A tryptophan on one of the target's helices offers a broad aromatic face to any binder, with a phenylalanine and a glutamate about a turn away. The target is cytokinin riboside 5'-monophosphate phosphoribohydrolase from Alphaproteobacteria, and the starting design is a helical minibinder of 64 residues. Nothing here is measured: all structures and effects on binding are computed predictions.

Target sequence: MKISNVCVYCGSSNGNEPAYVEAGQEFGRILARSGVGLVYGGGGVGVMGAIARSVMAEGGRVTGIIPDFLSTKEVQLKEVTELIVTDSMHTRKWTMFERSDAFVALPGGVGTLEEVIEMMTWAQLGRHKCPIVFLNLNGFWDPLIALLDHMIKSGFARSNIRSIYSVVDKVGDILPRIEAAI

Starting binder: REMTPEEDREFMERVLAKTVGANPDFARDLVEYYKKHGTPRRKRLAAAWLRKNGFDDLAEELAQ

The two are predicted to dock like this:
């Protein structure tokens, strides 16, 4: 199988309705049952903690990657299959990339956005060709998609940026979309 | 957990294939990253891959 690990970017809070945590939990079960490992930021709260615990509850693999300087400032999930502590945010981002065959953005905040946009920028520069998938749960990412379209229309982004990512509305469509893009 | 030398070799081969193998123009960027952040073993593994794939000058730079 070509997909060994998927990196998930997601919120460190639960959000304002249960659907966000439930989507993280469902995707965690799907990853585990498919034999696909989770790579994530190492946090123990919010959607982030929910997906990691869901993978482990189903017997799946979880690699958490947290920078040294955040180890005392975030609630970590130390029970993950593998915890990697890096010496900087730069090496954390590279380590998450090294370990992963695809990237998925679940709902989240500015940190989630920063992480997925960086992977899109890397793909735009040709640094990788790994699939990038947004879970647009209940339209969560519609404002970002609209902003990207506006940037294209305004002359600040090329239209080929749309080929760098995919959007799915259902958790169950994430892995099939990744598999089709490989 | 610490990778065995064989696991590290397979890991580095996958990394190099998905980066430099996908776009040779970024071989310089990869070398700069591993010069600064790579373990000695990973630098040697990357250098070996680069040599095998026609990037001899970059491989020599990384192996030092």
């Amino acid at each position: 199988m070509k997909i060994s690990n998927v990196c998930v970017y997601c919120g460190s809070s639960n959000g304002n309705e249960p659907a966000y945590v439930e989507a993280g939990q469902e995707f965690g079960r799907i990853l585990a049952r498919s034999g696909v490992g989770l790579v994530y930021g190492g946090g123990g709260v919010g959607v982030m903690g929910a997906i990691a615990r869901s993978v482990m509850a189903e017997g799946g693999r979880v690699t958490g990657i947290i920078p040294d300087f955040l180890s005392t400032k975030e609630v970590q999930l130390k029970e993950v299959t593998e915890l990697i502590v890096t010496d900087s945010m730069h090496t954390r981002k590279w380590t998450m990339f090294e370990r992963s065959d695809a990237f998925v953005a679940l709902p989240g905040g500015v940190g989630t956005l920063e992480e997925v946009i960086e992977m899109m920028t890397w793909a735009q520069l040709g640094r990788h060709k790994c699939p990038i998938v947004f879970l647009n749960l209940n339209g969560f990412w519609d404002p970002l998609i609209a902003l990207l379209d506006h940037m294209i229309k305004s002359g600040f982004a090329r239209s080929n940026i749309r080929s760098i990512y995919s959007v799915v509305d259902k958790v169950g469509d994430i892995l099939p979309r990744i598999e089709a893009a490989i | 957990r610490e990778m065995t030398p064989e696991e590290d070799r397979e890991f580095m081969e996958r990394v190099l294939a998905k980066t430099v193998g996908a776009n040779p123009d970024f071989a310089r960027d990869l070398v700069e990253y591993y010069k600064k952040h790579g373990t000695p073993r990973r630098k040697r593994l990357a250098a070996a891959w680069l040599r095998k794939n026609g990037f001899d000058d970059l491989a020599e730079e990384l192996a030092q």

The binder's first two helices lie against the target's Trp94, Phe97 and Glu98 and a loop containing Gly126 and Arg127. Each step alters the current lead, the best design so far, and all substitutions are in the binder.

## Step 1: Positions 11 and 15

Phe11→Ala with Val15→Phe, both in helix 1, is strongly favored by the calculation. Position 11 gives up packing on the target's Glu98 and Arg99, while position 15, which touched only Glu98, now also reaches Trp94 and Phe97. The binder's Lys18 trades its contacts with Phe97 and the Glu98 backbone for a salt bridge to Asp101. An aromatic ring plausibly serves better beside the target's own rings, though the substitutions are not separated. Both carry forward.

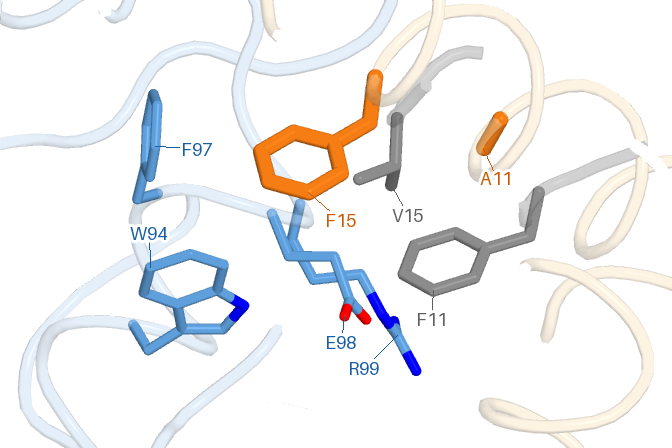
Val15→Phe and Phe11→Ala near Trp94, Phe97, Glu98 and Arg99, with old side chains gray, new ones orange and target residues blue. In every panel, a dashed line is a polar contact in that particular model; the text counts only contacts that most of the models share.

## Step 2: Positions 33 and 42

The calculation strongly disfavors Tyr33→Met with Arg42→His. Tyr33, in helix 2, lay against the target's His90, Thr91 and Trp94. Arg42, in helix 3, paired with Glu98, although close to the like-charged Arg99. The variant has no reliable placement, perhaps because a ring is lost and histidine, short and mostly neutral, replaces arginine poorly.

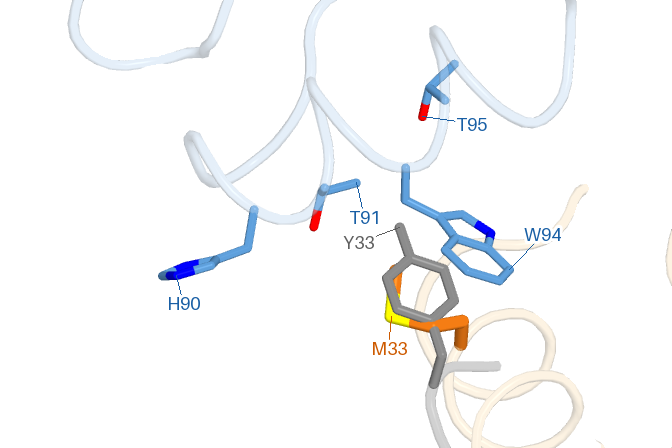
Tyr33→Met beside the target's His90, Thr91, Trp94 and Thr95.

## Step 3: Positions 30 and 63

Leu30→Phe with Ala63→Ser is favored, and both enter the lead. In helix 2, Leu30 touched only the target's Trp94, whereas phenylalanine also spans Phe97 and Arg127. Position 63, in helix 4, makes no lasting target contact in either form. The ring is therefore the likelier cause, although it is not tested alone.

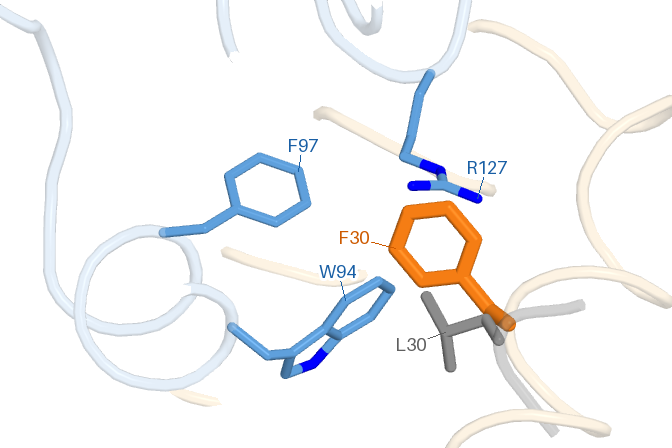
Leu30→Phe with the target's Trp94, Phe97 and Arg127.

## Step 4: Positions 1 and 29

Arg1→Phe with Asp29→Pro is heavily disfavored. The binder's first residue, which only grazed the target's Thr81, now packs on it and Arg61. Position 29, however, loses its salt bridge to Arg127, and proline, lacking a backbone amide hydrogen, may disturb helix 2. These costs probably outweigh the new packing.

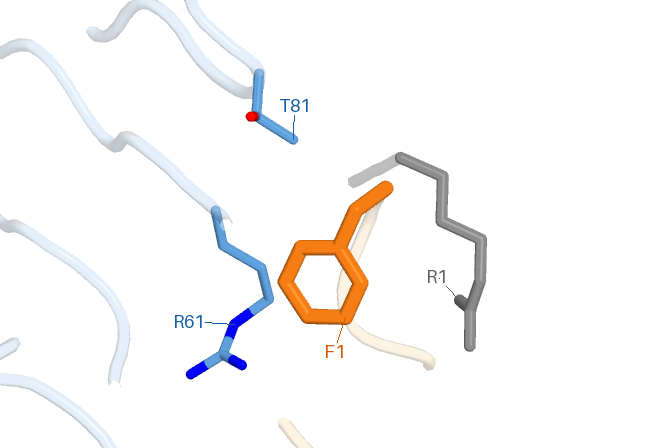
Arg1→Phe near the target's Arg61 and Thr81.

## Step 5: Positions 26 and 33

Phe26→Val with Tyr33→Asp is also strongly disfavored by the calculation. Phe26 covered the target's Leu125, Gly126 and Arg127, while Tyr33 rested on His90 and Trp94. No dependable binding arrangement emerges. Valine may be too short to reach the loop, and aspartate brings charge where a ring had packed.

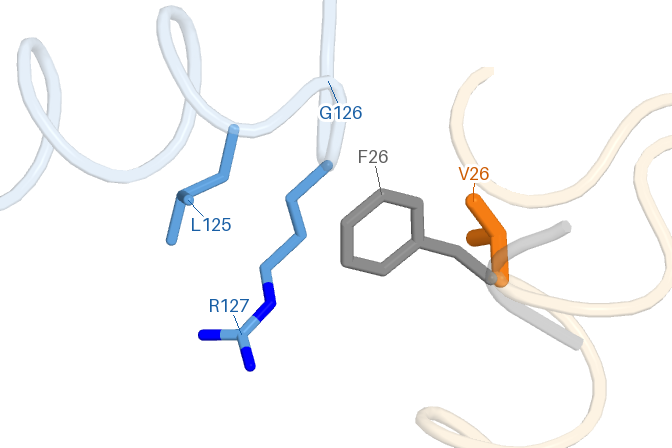
Phe26→Val by the target's Leu125, Gly126 and Arg127, with the variant laid onto the earlier design's pose.

## Step 6: Positions 15 and 19

Combining Phe15→Val with Thr19→Gly is disfavored by a wide margin. Both original residues packed on the target's Phe97, with Phe15 also meeting Trp94 and Glu98. The variant's position is uncertain. Smaller residues presumably leave Phe97 less covered, and glycine may loosen helix 1.

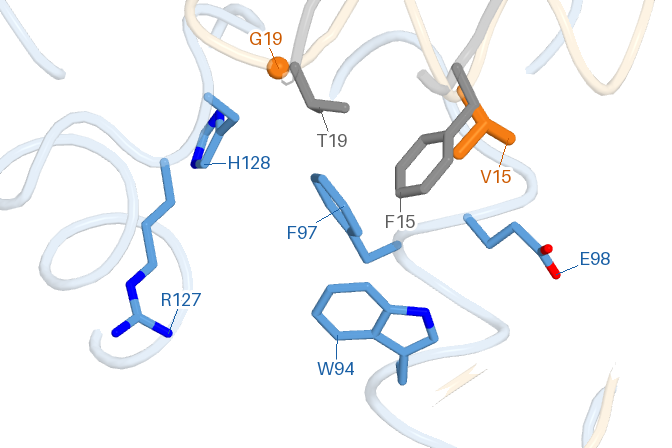
Phe15→Val and Thr19→Gly with the target's Trp94, Phe97, Glu98, Arg127 and His128.

## Step 7: Position 26

The calculation strongly favors Phe26→Met, which joins the lead. Methionine packs on the same target residues as phenylalanine, Leu125, Gly126 and Arg127, so the contacts do not explain the gain. A long, flexible side chain may simply follow this surface more closely than a rigid ring.

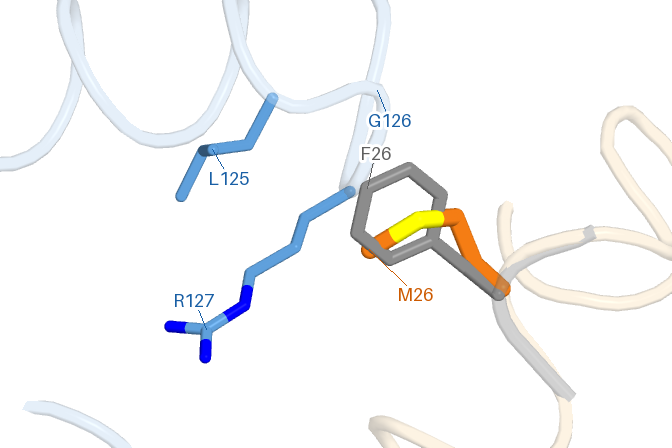
Phe26→Met against the target's Leu125, Gly126 and Arg127.

## Step 8: Positions 29 and 30

Asp29→Asn with Phe30→Trp is sharply disfavored. Asparagine lacks the charge that paired with the target's Arg127, and tryptophan may be too bulky for the space Phe30 fills among Trp94, Phe97 and Arg127. Either could explain why the binder cannot be placed with confidence.

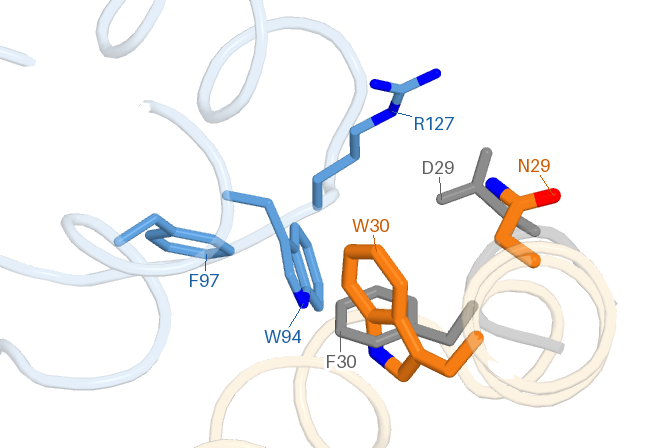
Phe30→Trp and Asp29→Asn near the target's Trp94, Phe97 and Arg127.

## Step 9: Positions 33 and 37

For Tyr33→Leu with His37→Thr, the calculation is strongly unfavorable. Both original rings packed on the target's His90, with Tyr33 also on Trp94 and His37 on Thr91. The binder now shifts: Leu33 meets Trp94, Thr95 and Glu98, while Thr37 only brushes the surface. The binder's Arg14 gains polar contacts, but its Met26 leaves Leu125 and its Lys18 releases the Ser100 backbone. The rings may help hold helix 2 in register.

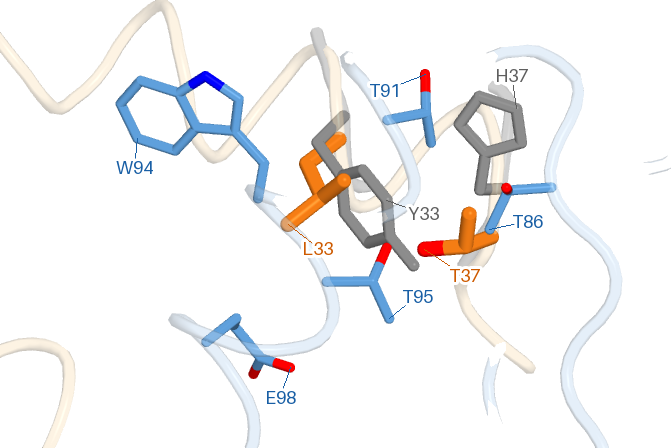
Tyr33→Leu and His37→Thr with the target's Thr86, Thr91, Trp94, Thr95 and Glu98, the old binder laid onto the new pose.

## Step 10: Positions 15 and 30

Phe15→His with Phe30→Leu is strongly disfavored. Both phenylalanines packed on the target's Phe97, and without them no convincing complex forms in the model. Leucine at position 30 worked in earlier leads, so the more polar histidine, or the combined loss, is suspect.

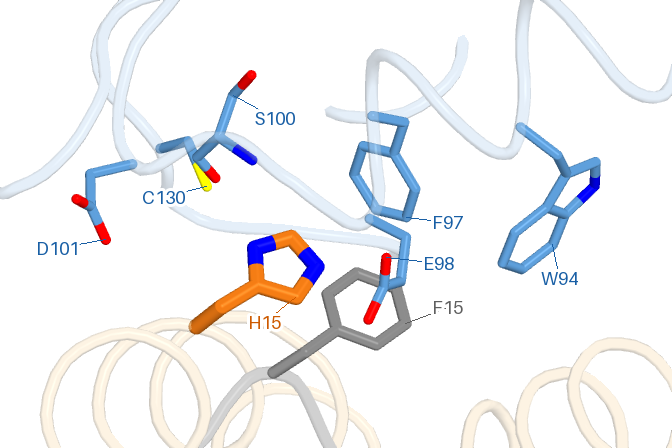
Phe15→His near the target's Trp94, Phe97, Glu98, Ser100, Asp101 and Cys130.

## Step 11: Positions 34 and 42

The calculation weighs heavily against Tyr34→Ile with Arg42→Asn. Tyr34, in helix 2, both packed on and hydrogen-bonded to the target's Trp94 and Glu98, while Arg42 supplied Glu98's countercharge. Isoleucine has no hydroxyl and asparagine no charge, which may be why the binder finds no settled position.

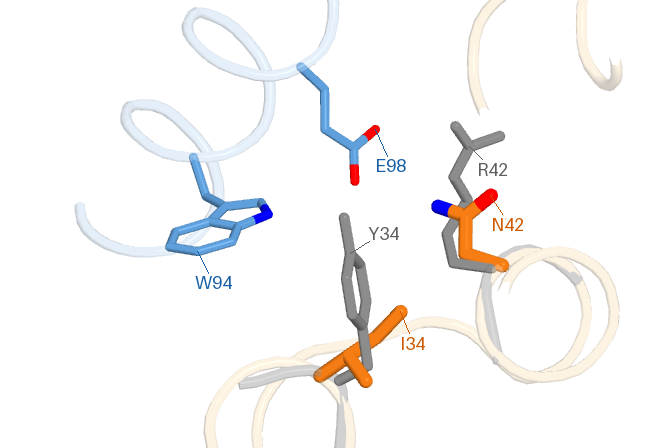
Tyr34→Ile and Arg42→Asn by the target's Trp94 and Glu98, with the variant laid onto the earlier design's pose.

## Step 12: Positions 3 and 23

Met3→Ala with Asn23→Leu is strongly disfavored. Met3, in the binder's opening loop, packed on the target's Arg99. Asn23, between helices 1 and 2, hydrogen-bonded to the Gly126 backbone, which a leucine side chain cannot do. The predicted placement is unreliable, and either loss could be responsible.

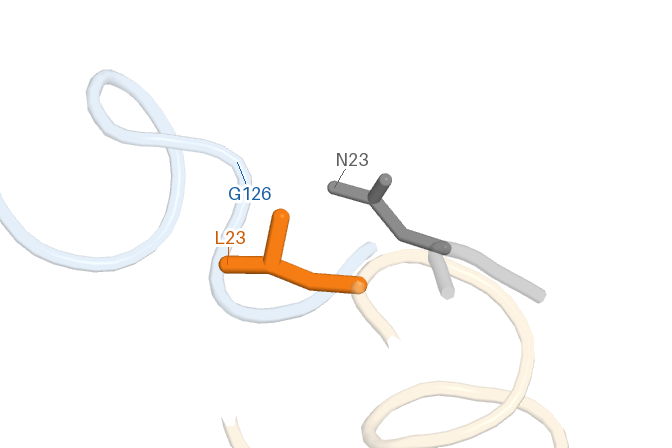
Asn23→Leu beside the target's Gly126.

## Step 13: Positions 3 and 29

Met3→Gln with Asp29→Trp is disfavored by the calculation, though less severely. Gln3 only skims the target's Glu82 and Arg99, where methionine packed on Arg99. Trp29 exchanges the Arg127 salt bridge for packing on Trp94, Trp122 and Arg127, while the binder's Met26 loses Leu125 and its Phe30 loses Arg127. The added bulk may displace useful neighbors.

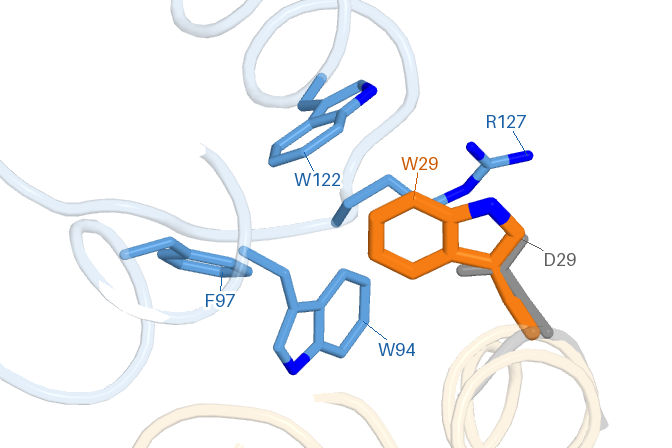
Asp29→Trp among the target's Trp94, Phe97, Trp122 and Arg127.

## Step 14: Position 30

On its own, Phe30→Ser is strongly disfavored. The ring spanned the target's Trp94, Phe97 and Arg127, whereas serine scarcely reaches Trp94. The binder's Met26 also loses Leu125, and new contacts along helix 1 do not compensate. This isolated substitution suggests that position 30 needs substantial nonpolar bulk.

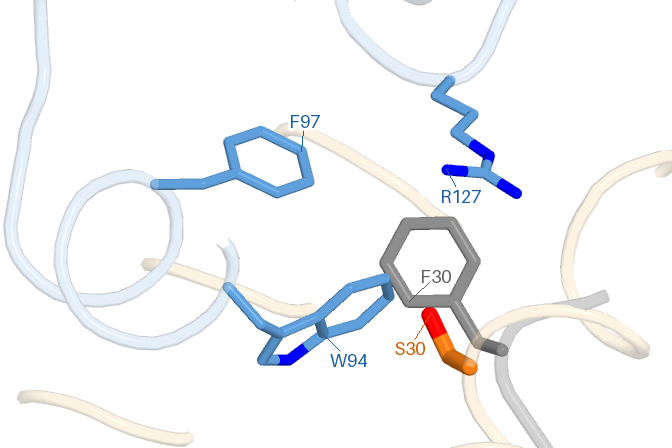
Phe30→Ser with the target's Trp94, Phe97 and Arg127.

## Step 15: Positions 19 and 23

The calculation strongly disfavors Thr19→Val with Asn23→Val. Thr19 packed on the target's Phe97, and Asn23 bonded to the Gly126 backbone. The variant cannot be docked reliably. Since valine resembles threonine in shape, the lost asparagine hydrogen bond is the likelier cause, though threonine's hydroxyl may also matter.

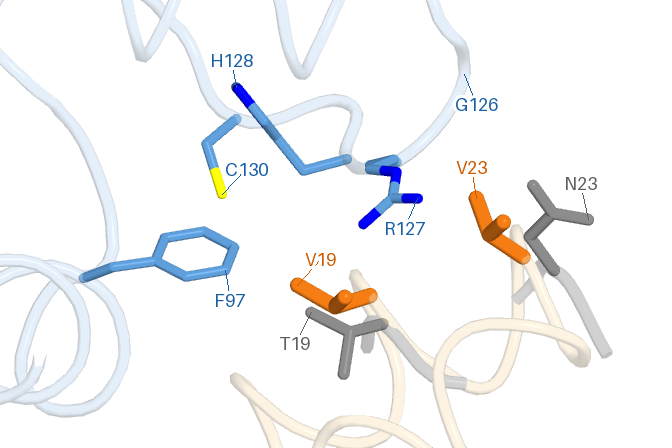
Thr19→Val and Asn23→Val near the target's Phe97, Gly126, Arg127, His128 and Cys130.

## What the target wants

The best design comes from step 7 and carries Phe11→Ala, Val15→Phe, Phe26→Met, Leu30→Phe and Ala63→Ser. It is strongly favored over the start, and its interface is predicted with confidence.

Final binder: REMTPEEDREAMERFLAKTVGANPDMARDFVEYYKKHGTPRRKRLAAAWLRKNGFDDLAEELSQ

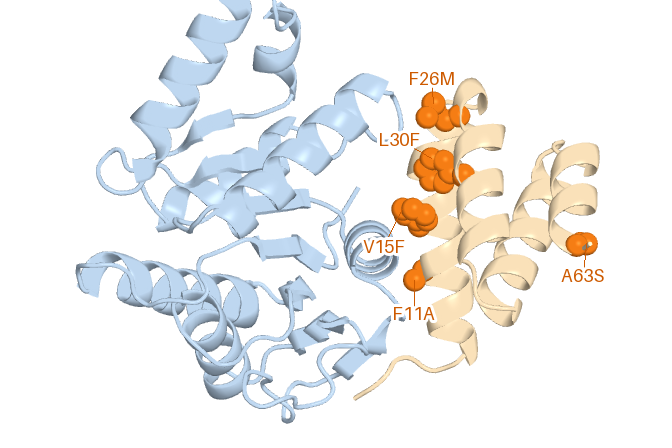
The final complex, with the target pale blue, the binder pale orange and side chains that differ from the start as orange spheres.

The predictions favor phenylalanines at binder positions 15 and 30, together covering the target's Trp94 and Phe97, and a flexible methionine at 26 against Leu125, Gly126 and Arg127. Only positions 26 and 30 are tested singly, so the other preferences are less certain.

Around this core, the favored designs keep Thr19 on the target's Phe97, Met3 on Arg99, and the rings of Tyr33 and His37 on His90. Their polar side chains have specific partners: the binder's Tyr34 bonds to Trp94 and Glu98, and its Asn23 to the Gly126 backbone. Its Lys18, Asp29 and Arg42 pair with the target's Asp101, Arg127 and Glu98, respectively.

The predictions argue against shrinking the core rings or making them polar, against proline or tryptophan at 29 and tryptophan at 30, and against giving up matched polar contacts for extra nonpolar surface.